Engineer: The site on our target, an Hpt domain-containing protein from Gammaproteobacteria, mixes greasy side chains with charged ones. How does a nanobody cover the first kind without leaving the second short of partners?

The target sequence is: MIMGNNNSVDVSGTVATGSGALLMQGLARVDGINPEFASRLFDLFVEDSYERLQRIEDRLEAGDTHGAWRQVHALKSGCMQIGASAMTRCGDILSAALAADSVDLARAALLRLWQVFRDSQQRF

The starting nanobody is: QVQLQQSGGGLVQAGGSLRLSCAASGRESDTFVTGWFRQAPGKEREFVGGIGDQFGFTTYADSVRGRFTISRDDAKATVYLQMNSLKPEDTAVYYCATMPFPRTKGGFRLPMIWGQGTQVTVSS

Predicted structure:
């Protein structure tokens, strides 16, 4: 199936692409979902994730790898609840780097997580 | 598993105000969002608004934006729906619901836990 025919949560009818399109498709499987609820749930996810990512970055800049690890754990929990699989996988990598106290690897993984998050906001 | 108990419904004249409560009890679990839904007789259930359980960001359906406000009291594990400028069209059974953290083998189904519902009736 061409991606365009599976855009049940696409409010514009345009062909969705990127990580954001995959997240919107995952949201279509939430019990009781409809386009308006999916759109509002996605908006909440974006706002919550942005705040959490800022906290992860702040903890790493303060040299607090355990504090950063706890923030990543919280972010992953939200990502798993809504099916944001790409962010979950990046979060796993970041969590492992933090657990190993590998700050350089953690910074690289955090950069990748920011990129995946930015891509997830591209609904269209 | 969390249980939701609702209160605060009733009869009010158009233009009036009413506050609904949704109190969580039972075993603590991580949740992502607590939302309000409503269902008028003969109509499908519709989303009203929601609050992110981590940072408290809110979102609203267009039909209630500016009139309804969602807030929470973490100490009481309670979410509120403040309804102002009520219209006869707001007459419905109102439900609160939350997304607990699912770890099912289905993986990507996001179940909702529902409150018992409360009637709101807005008279002319």
């Amino acid at each position: 199936m061409i991606m365009g025919n599976n855009n049940s949560v696409d409010v514009s009818g345009t062909v969705a692409t990127g990580s954001g399109a995959l997240l919107m498709q995952g949201l279509a499987r939430v019990d009781g979902i409809n386009p308006e609820f999916a759109s509002r749930l996605f908006d909440l996810f974006v706002e919550d994730s942005y705040e959490r990512l800022q906290r992860i970055e702040d903890r790493l800049e303060a040299g607090d790898t355990h504090g950063a690890w706890r923030q990543v754990h919280a972010l992953k929990s939200g990502c798993m609840q809504i099916g944001a699989s790409a962010m979950t996988r990046c979060g796993d990598i970041l969590s492992a780097a933090l657990a190993a106290d590998s700050v350089d690897l953690a910074r690289a993984a955090l950069l990748r997580l920011w990129q995946v998050f930015r891509d997830s906001q591209q609904r269209f | 598993q969390v249980q939701l108990q609702q209160s605060g419904g009733g009869l009010v004249q158009a233009g009036g105000s009413l506050r609904l409560s949704c109190a969580a009890s039972g075993r603590e679990s991580d949740t992502f969002v607590t939302g309000w839904f409503r269902q008028a007789p003969g109509k499908e259930r519709e989303f009203v608004g929601g609050i992110g359980d981590q940072f408290g960001f809110t979102t609203y359906a267009d039909s209630v934006r500016g009139r309804f406000t969602i807030s929470r009291d973490d100490a009481k594990a309670t979410v509120y729906l403040q309804m102002n400028s009520l219209k006869p069209e707001d007459t419905a059974v109102y439900y609160c619901a939350t997304m607990p953290f699912p770890r099912t083998k289905g993986g990507f189904r996001l179940p909702m836990i529902w409150g018992q519902g409360t009637q709101v009736t807005v008279s002319s």

Analyst: All structures and outcomes here are computed, not measured. Numbering is sequential along each chain, with no antibody scheme.

Engineer: Would a variant with Gly50 to Met and Gly52 to Ser, both in CDR2, be preferred over the start?

Analyst: Yes, it is predicted to bind better, and both edits are kept. The glycines only graze the target. Met50 lies against target Phe37, Arg40, Leu41 and Leu44, while Ser52 hydrogen-bonds to target Asp48. Filling a greasy gap and partnering an acid could both help, so neither edit gets sole credit.

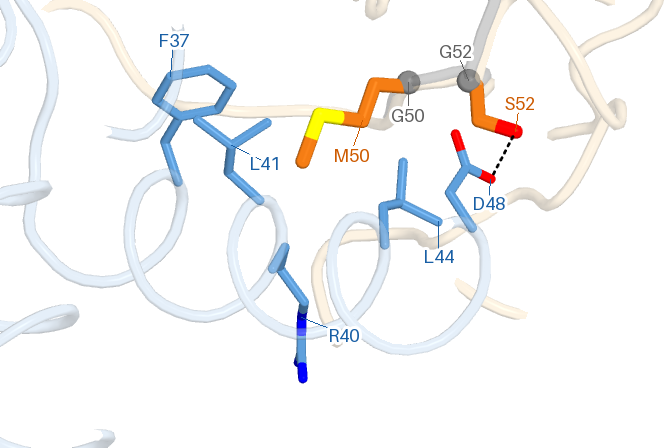
Gly50 to Met and Gly52 to Ser, with old side chains gray, new ones orange, and target Phe37, Arg40, Leu41, Leu44 and Asp48 blue. Throughout, dashed lines are the polar contacts of just the one model drawn; the text goes by what most predictions agree on, which may be fewer bonds.

Engineer: Is Pro100 to His, in CDR3, an improvement on the running best?

Analyst: No, it is a predicted step backward. Proline's backbone hydrogen-bonds to target Gln81, whereas histidine finds no lasting contact. The rigid ring may hold the loop in position for that bond.

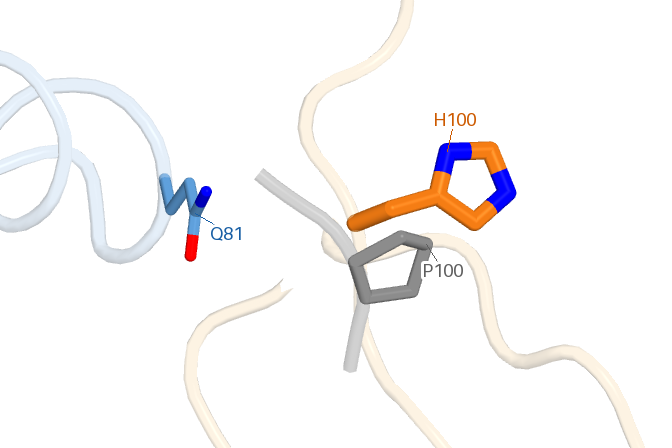
Pro100 to His, beside target Gln81.

Engineer: Could Ser52 to Asp give a tighter hold?

Analyst: No, the modelled hold is far looser. The variant cannot be placed reliably, so its contacts are unknown. Replacing the hydrogen-bond donor to target Asp48 with another negative charge probably causes repulsion.

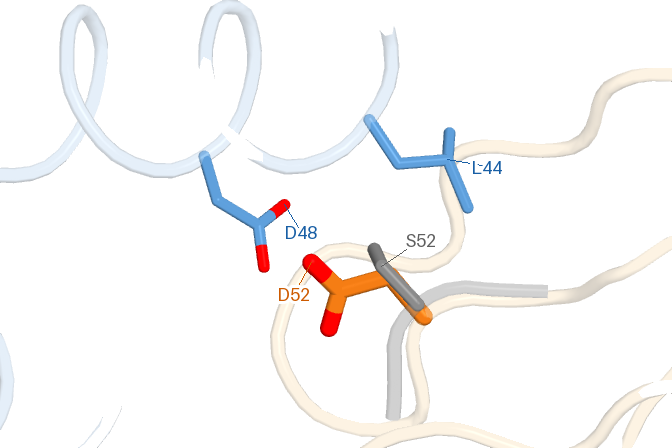
Ser52 to Asp, laid onto the earlier design's pose, with target Leu44 and Asp48.

Engineer: Is the CDR2 variant Phe57 to Met predicted to bind more strongly?

Analyst: No, it is expected to bind more weakly. The ring rests on target Glu47 and Asp48, while methionine reaches only Glu47. New CDR3 contacts elsewhere apparently fail to compensate.

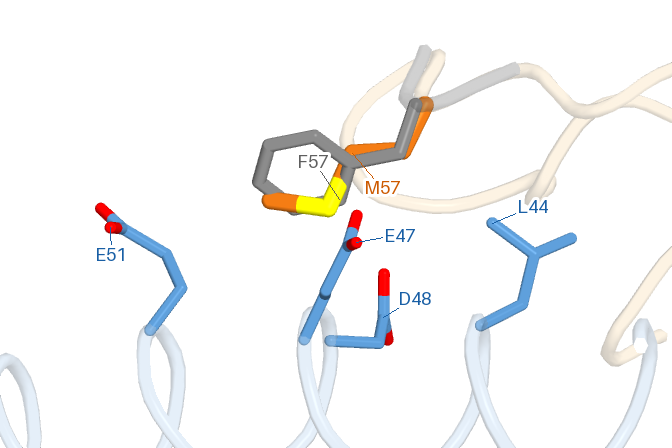
Phe57 to Met, with target Leu44, Glu47, Asp48 and Glu51.

Engineer: Would Leu110 to Ala, in CDR3, be preferred?

Analyst: No, neither is predicted to bind better, so leucine stays. Both hydrogen-bond to target Gln81 through the backbone, which may explain why trimming the side chain matters little.

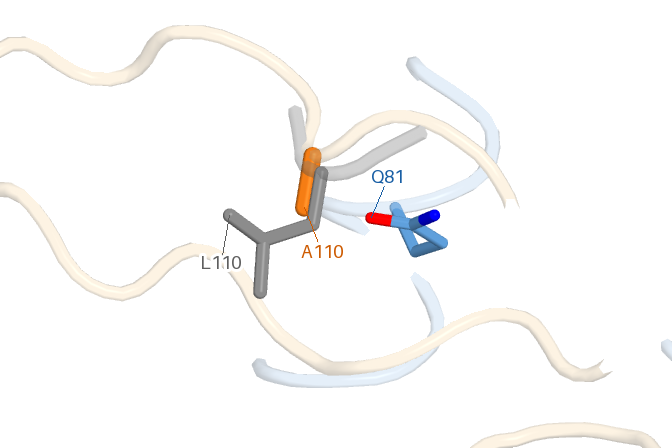
Leu110 to Ala, beside target Gln81.

Engineer: Does Phe57 to Arg improve on the running best?

Analyst: No, the predictions are roughly equal, and phenylalanine stays. Arginine still rests on target Glu47 and forms salt bridges with Glu47, Asp48 and Glu51. Like the ring, and unlike methionine, it engages Asp48, so charge pairing may substitute for aromatic packing.

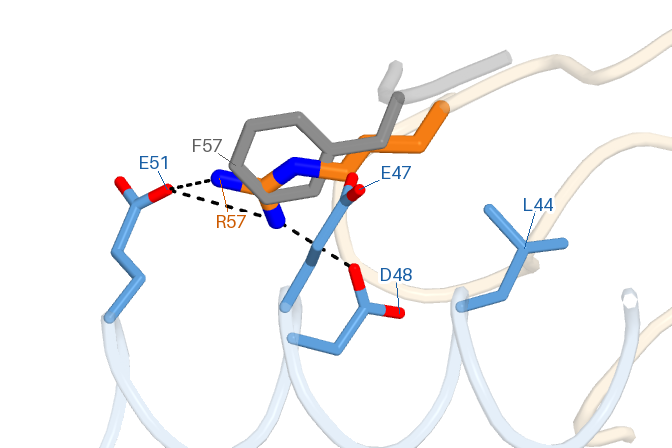
Phe57 to Arg, with target Glu47, Asp48 and Glu51.

Engineer: Could Pro102 to Met, in CDR3, tighten the hold?

Analyst: Yes, the computed hold is tighter, and the edit carries forward. Proline only brushes target Ser77 and Gln81. Methionine settles against Gln81 and adds a backbone hydrogen bond to it, perhaps because removing the ring frees the backbone. Binder Leu110 also gains packing there.

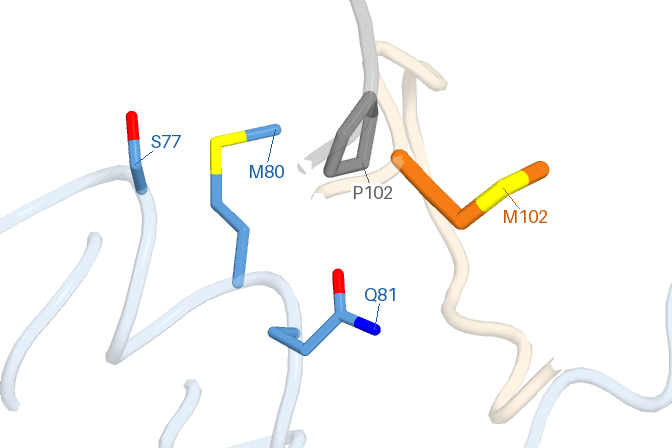
Pro102 to Met, with target Ser77, Met80 and Gln81.

Engineer: Is the neighbouring Phe101 to Trp predicted to strengthen binding?

Analyst: No, predicted binding is far weaker. Phenylalanine covers target Ser77 and Gln81, while tryptophan sits on Ser77 and Gly78, and binder Met102 loses its bond to Gln81. The larger ring may push the loop out of place.

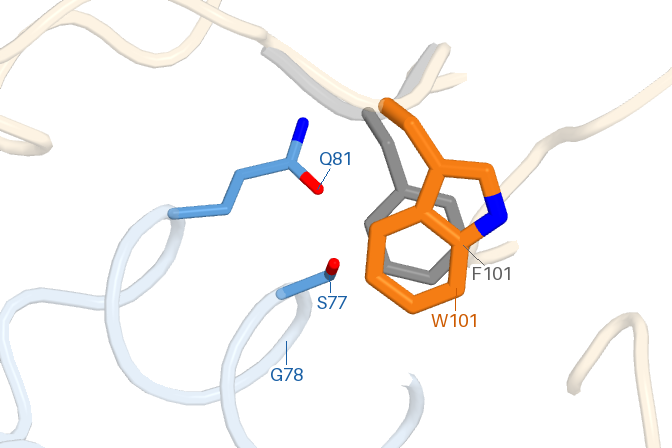
Phe101 to Trp, with target Ser77, Gly78 and Gln81.

Engineer: Would Phe32 to Arg, in CDR1, be preferred?

Analyst: No, the running best is predicted to bind better. Packing on target Leu41 and Phe45 gives way to a hydrogen bond with target Gln81, and binder Met102 loses its own bond there. A charged group seems a poor match for that greasy patch.

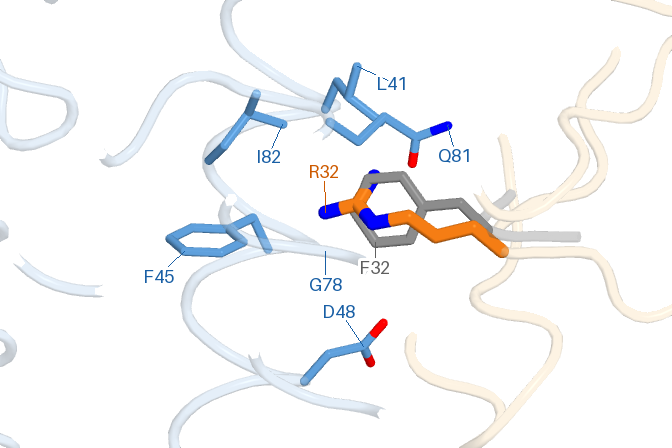
Phe32 to Arg, with target Leu41, Phe45 and Gln81.

Engineer: Are Thr58 to Leu in CDR2 and Met112 to Tyr in CDR3 together an improvement?

Analyst: No, they are a large predicted step backward. Either residue at 58 only skims target Leu44. Tyrosine meets target Val30 and Phe37, where methionine has no stable contact. Elsewhere, binder Asp62 loses a backbone bond to target Glu36, and binder Met99 leaves target Gln81. These contacts neither explain so large a drop nor single out an edit.

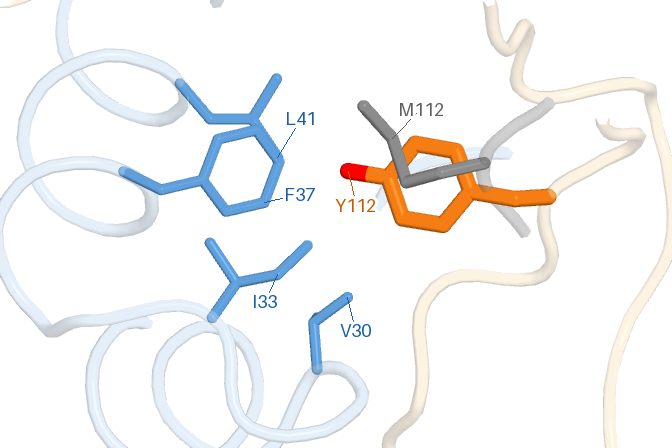
Met112 to Tyr, with target Val30, Ile33, Phe37 and Leu41.

Engineer: Could Met99 to Ser with Pro111 to Thr, both in CDR3, give a tighter hold?

Analyst: No, the modelled hold is much looser. Methionine lies against target Leu41 and Gln81, but serine scarcely reaches Gln81, and threonine loses proline's faint touch on it. The binder shifts, and its Met102 bond goes. Lost hydrophobic bulk, lost loop stiffness or both could be responsible.

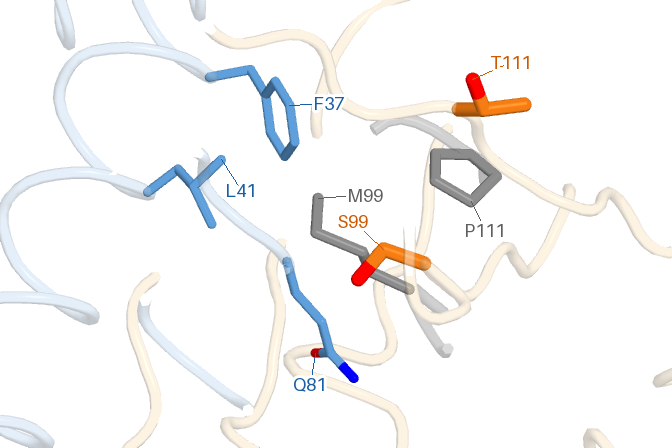
Met99 to Ser and Pro111 to Thr, with target Phe37, Leu41 and Gln81.

Engineer: Is the CDR2 variant Ile51 to His predicted to bind more strongly?

Analyst: No, it is expected to bind more weakly. Isoleucine hardly meets target Leu44, and histidine has no consistent partner. Yet the binder moves, and its Ser52 loses the bond to target Asp48. Isoleucine may support CDR2 from within the fold.

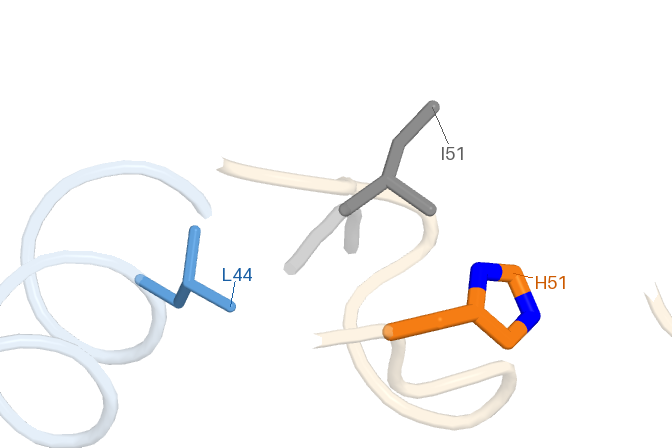
Ile51 to His, beside target Leu44.

Engineer: Would Phe32 to Arg combined with Phe101 to Trp be preferred?

Analyst: No, the running best is predicted to bind far better. Arginine gives up target Leu41 and Phe45 and only grazes Gln81, while tryptophan keeps target Gln81 but loses Ser77. Each edit is unfavorable alone, and pairing them brings no rescue.

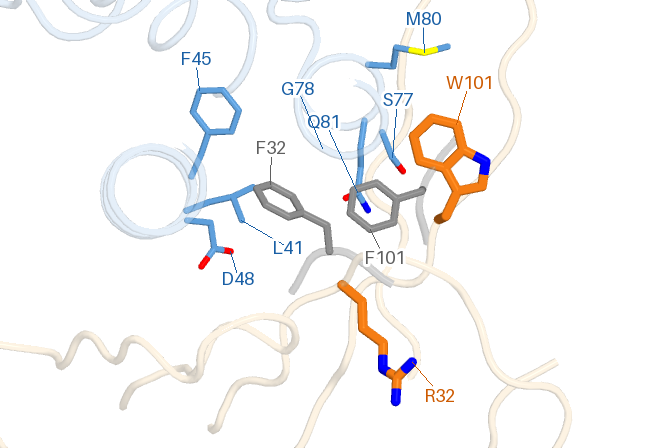
Phe32 to Arg and Phe101 to Trp, with target Leu41, Phe45, Ser77 and Gln81.

Engineer: Is Ser52 to Thr an improvement on the running best?

Analyst: No, it is a large step backward in the predictions. Threonine rests on target Leu44 but lacks serine's hydrogen bond to target Asp48. Its extra methyl may turn the hydroxyl away from the acid.

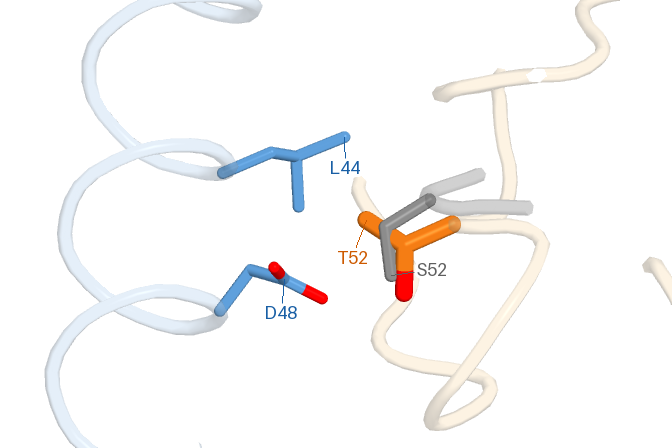
Ser52 to Thr, with target Leu44 and Asp48.

Engineer: Could Thr59 to Leu, in CDR2, tighten the hold?

Analyst: No, the computed hold is far looser. Leucine keeps threonine's contacts with target Arg40 and Leu44 and adds Asp43. However, binder Asp62 loses its salt bridge to target Arg40 and its backbone bond to target Glu36. The greasy bulk may disturb this polar edge.

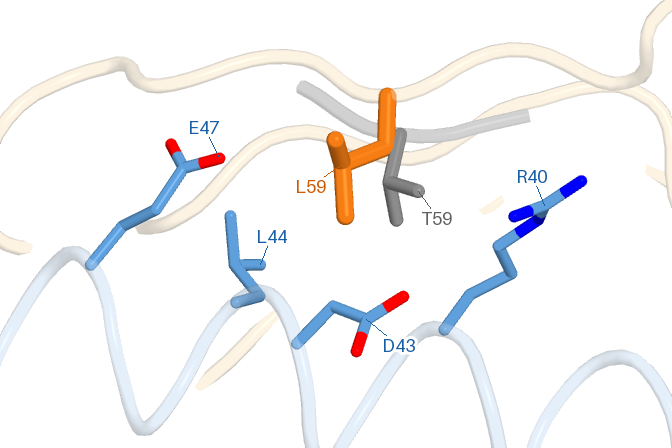
Thr59 to Leu, with target Arg40, Asp43, Leu44 and Glu47.

Engineer: Is the CDR1 variant Val33 to Pro predicted to bind more strongly?

Analyst: Yes, predicted binding is stronger, and the edit is kept. Proline retains valine's contact with target Leu41 and adds Gln81. The binder resettles, bringing its framework Phe37 onto target Asn34 and its Ser52 onto target Leu44. Proline may favor this new seating, despite apparent costs: binder Phe32 leaves target Leu41 and Phe45, and binder Asp53 nears the like-charged target Asp48.

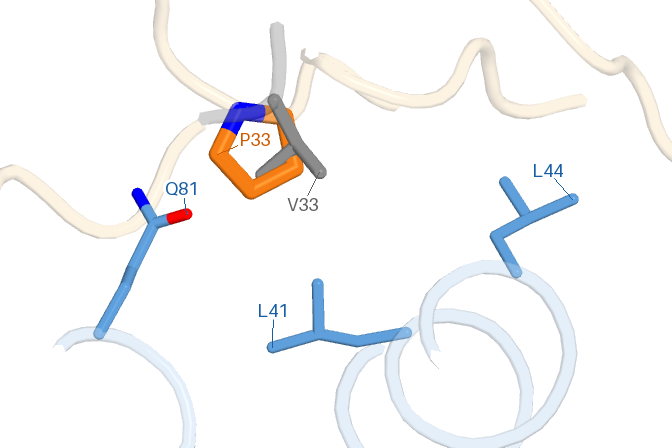
Val33 to Pro, with target Leu41, Leu44 and Gln81.

Engineer: Which design is best overall?

Analyst: The one combining Gly50 to Met, Gly52 to Ser, Pro102 to Met and Val33 to Pro, which is predicted to bind far better than the start, with a confidently modelled interface.

Its sequence is: QVQLQQSGGGLVQAGGSLRLSCAASGRESDTFPTGWFRQAPGKEREFVGMISDQFGFTTYADSVRGRFTISRDDAKATVYLQMNSLKPEDTAVYYCATMPFMRTKGGFRLPMIWGQGTQVTVSS

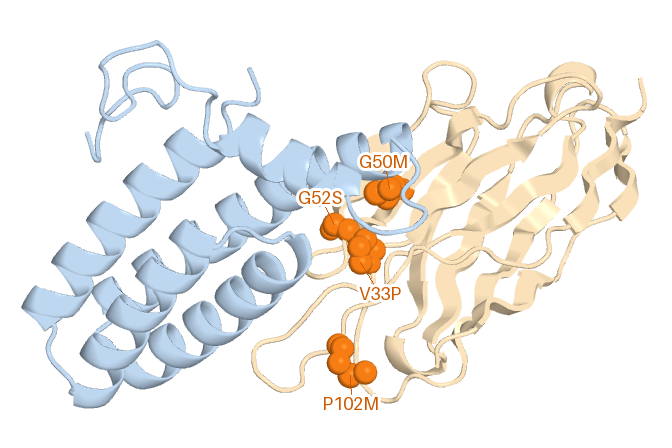
The whole final complex, with the target pale blue, the binder pale orange and side chains that differ from the start as orange spheres.

Engineer: What does this target want from a binder?

Analyst: The predictions favor hydrophobic cover over target Phe37, Leu41 and Leu44, supplied by binder Met50, Met99 and Pro33. At target Asp48 they favor a small hydrogen-bond donor, binder Ser52. Binder Phe55 and Phe57 lie along the adjoining charged stretch, with arginine about equal at 57, and compact, polar Thr59 suits target Arg40.

Near target Gln81, they favor binder Pro100, Phe101 and Met102, though Pro100 and Met102 lack direct contacts in the final pose and may act through loop shape. They argue against aspartate or threonine at binder position 52, tryptophan at 101, leucine at 59, methionine at 57, arginine at 32 and histidine at 51 or 100. Added packing tends not to pay when it comes at the cost of an existing hydrogen bond or salt bridge.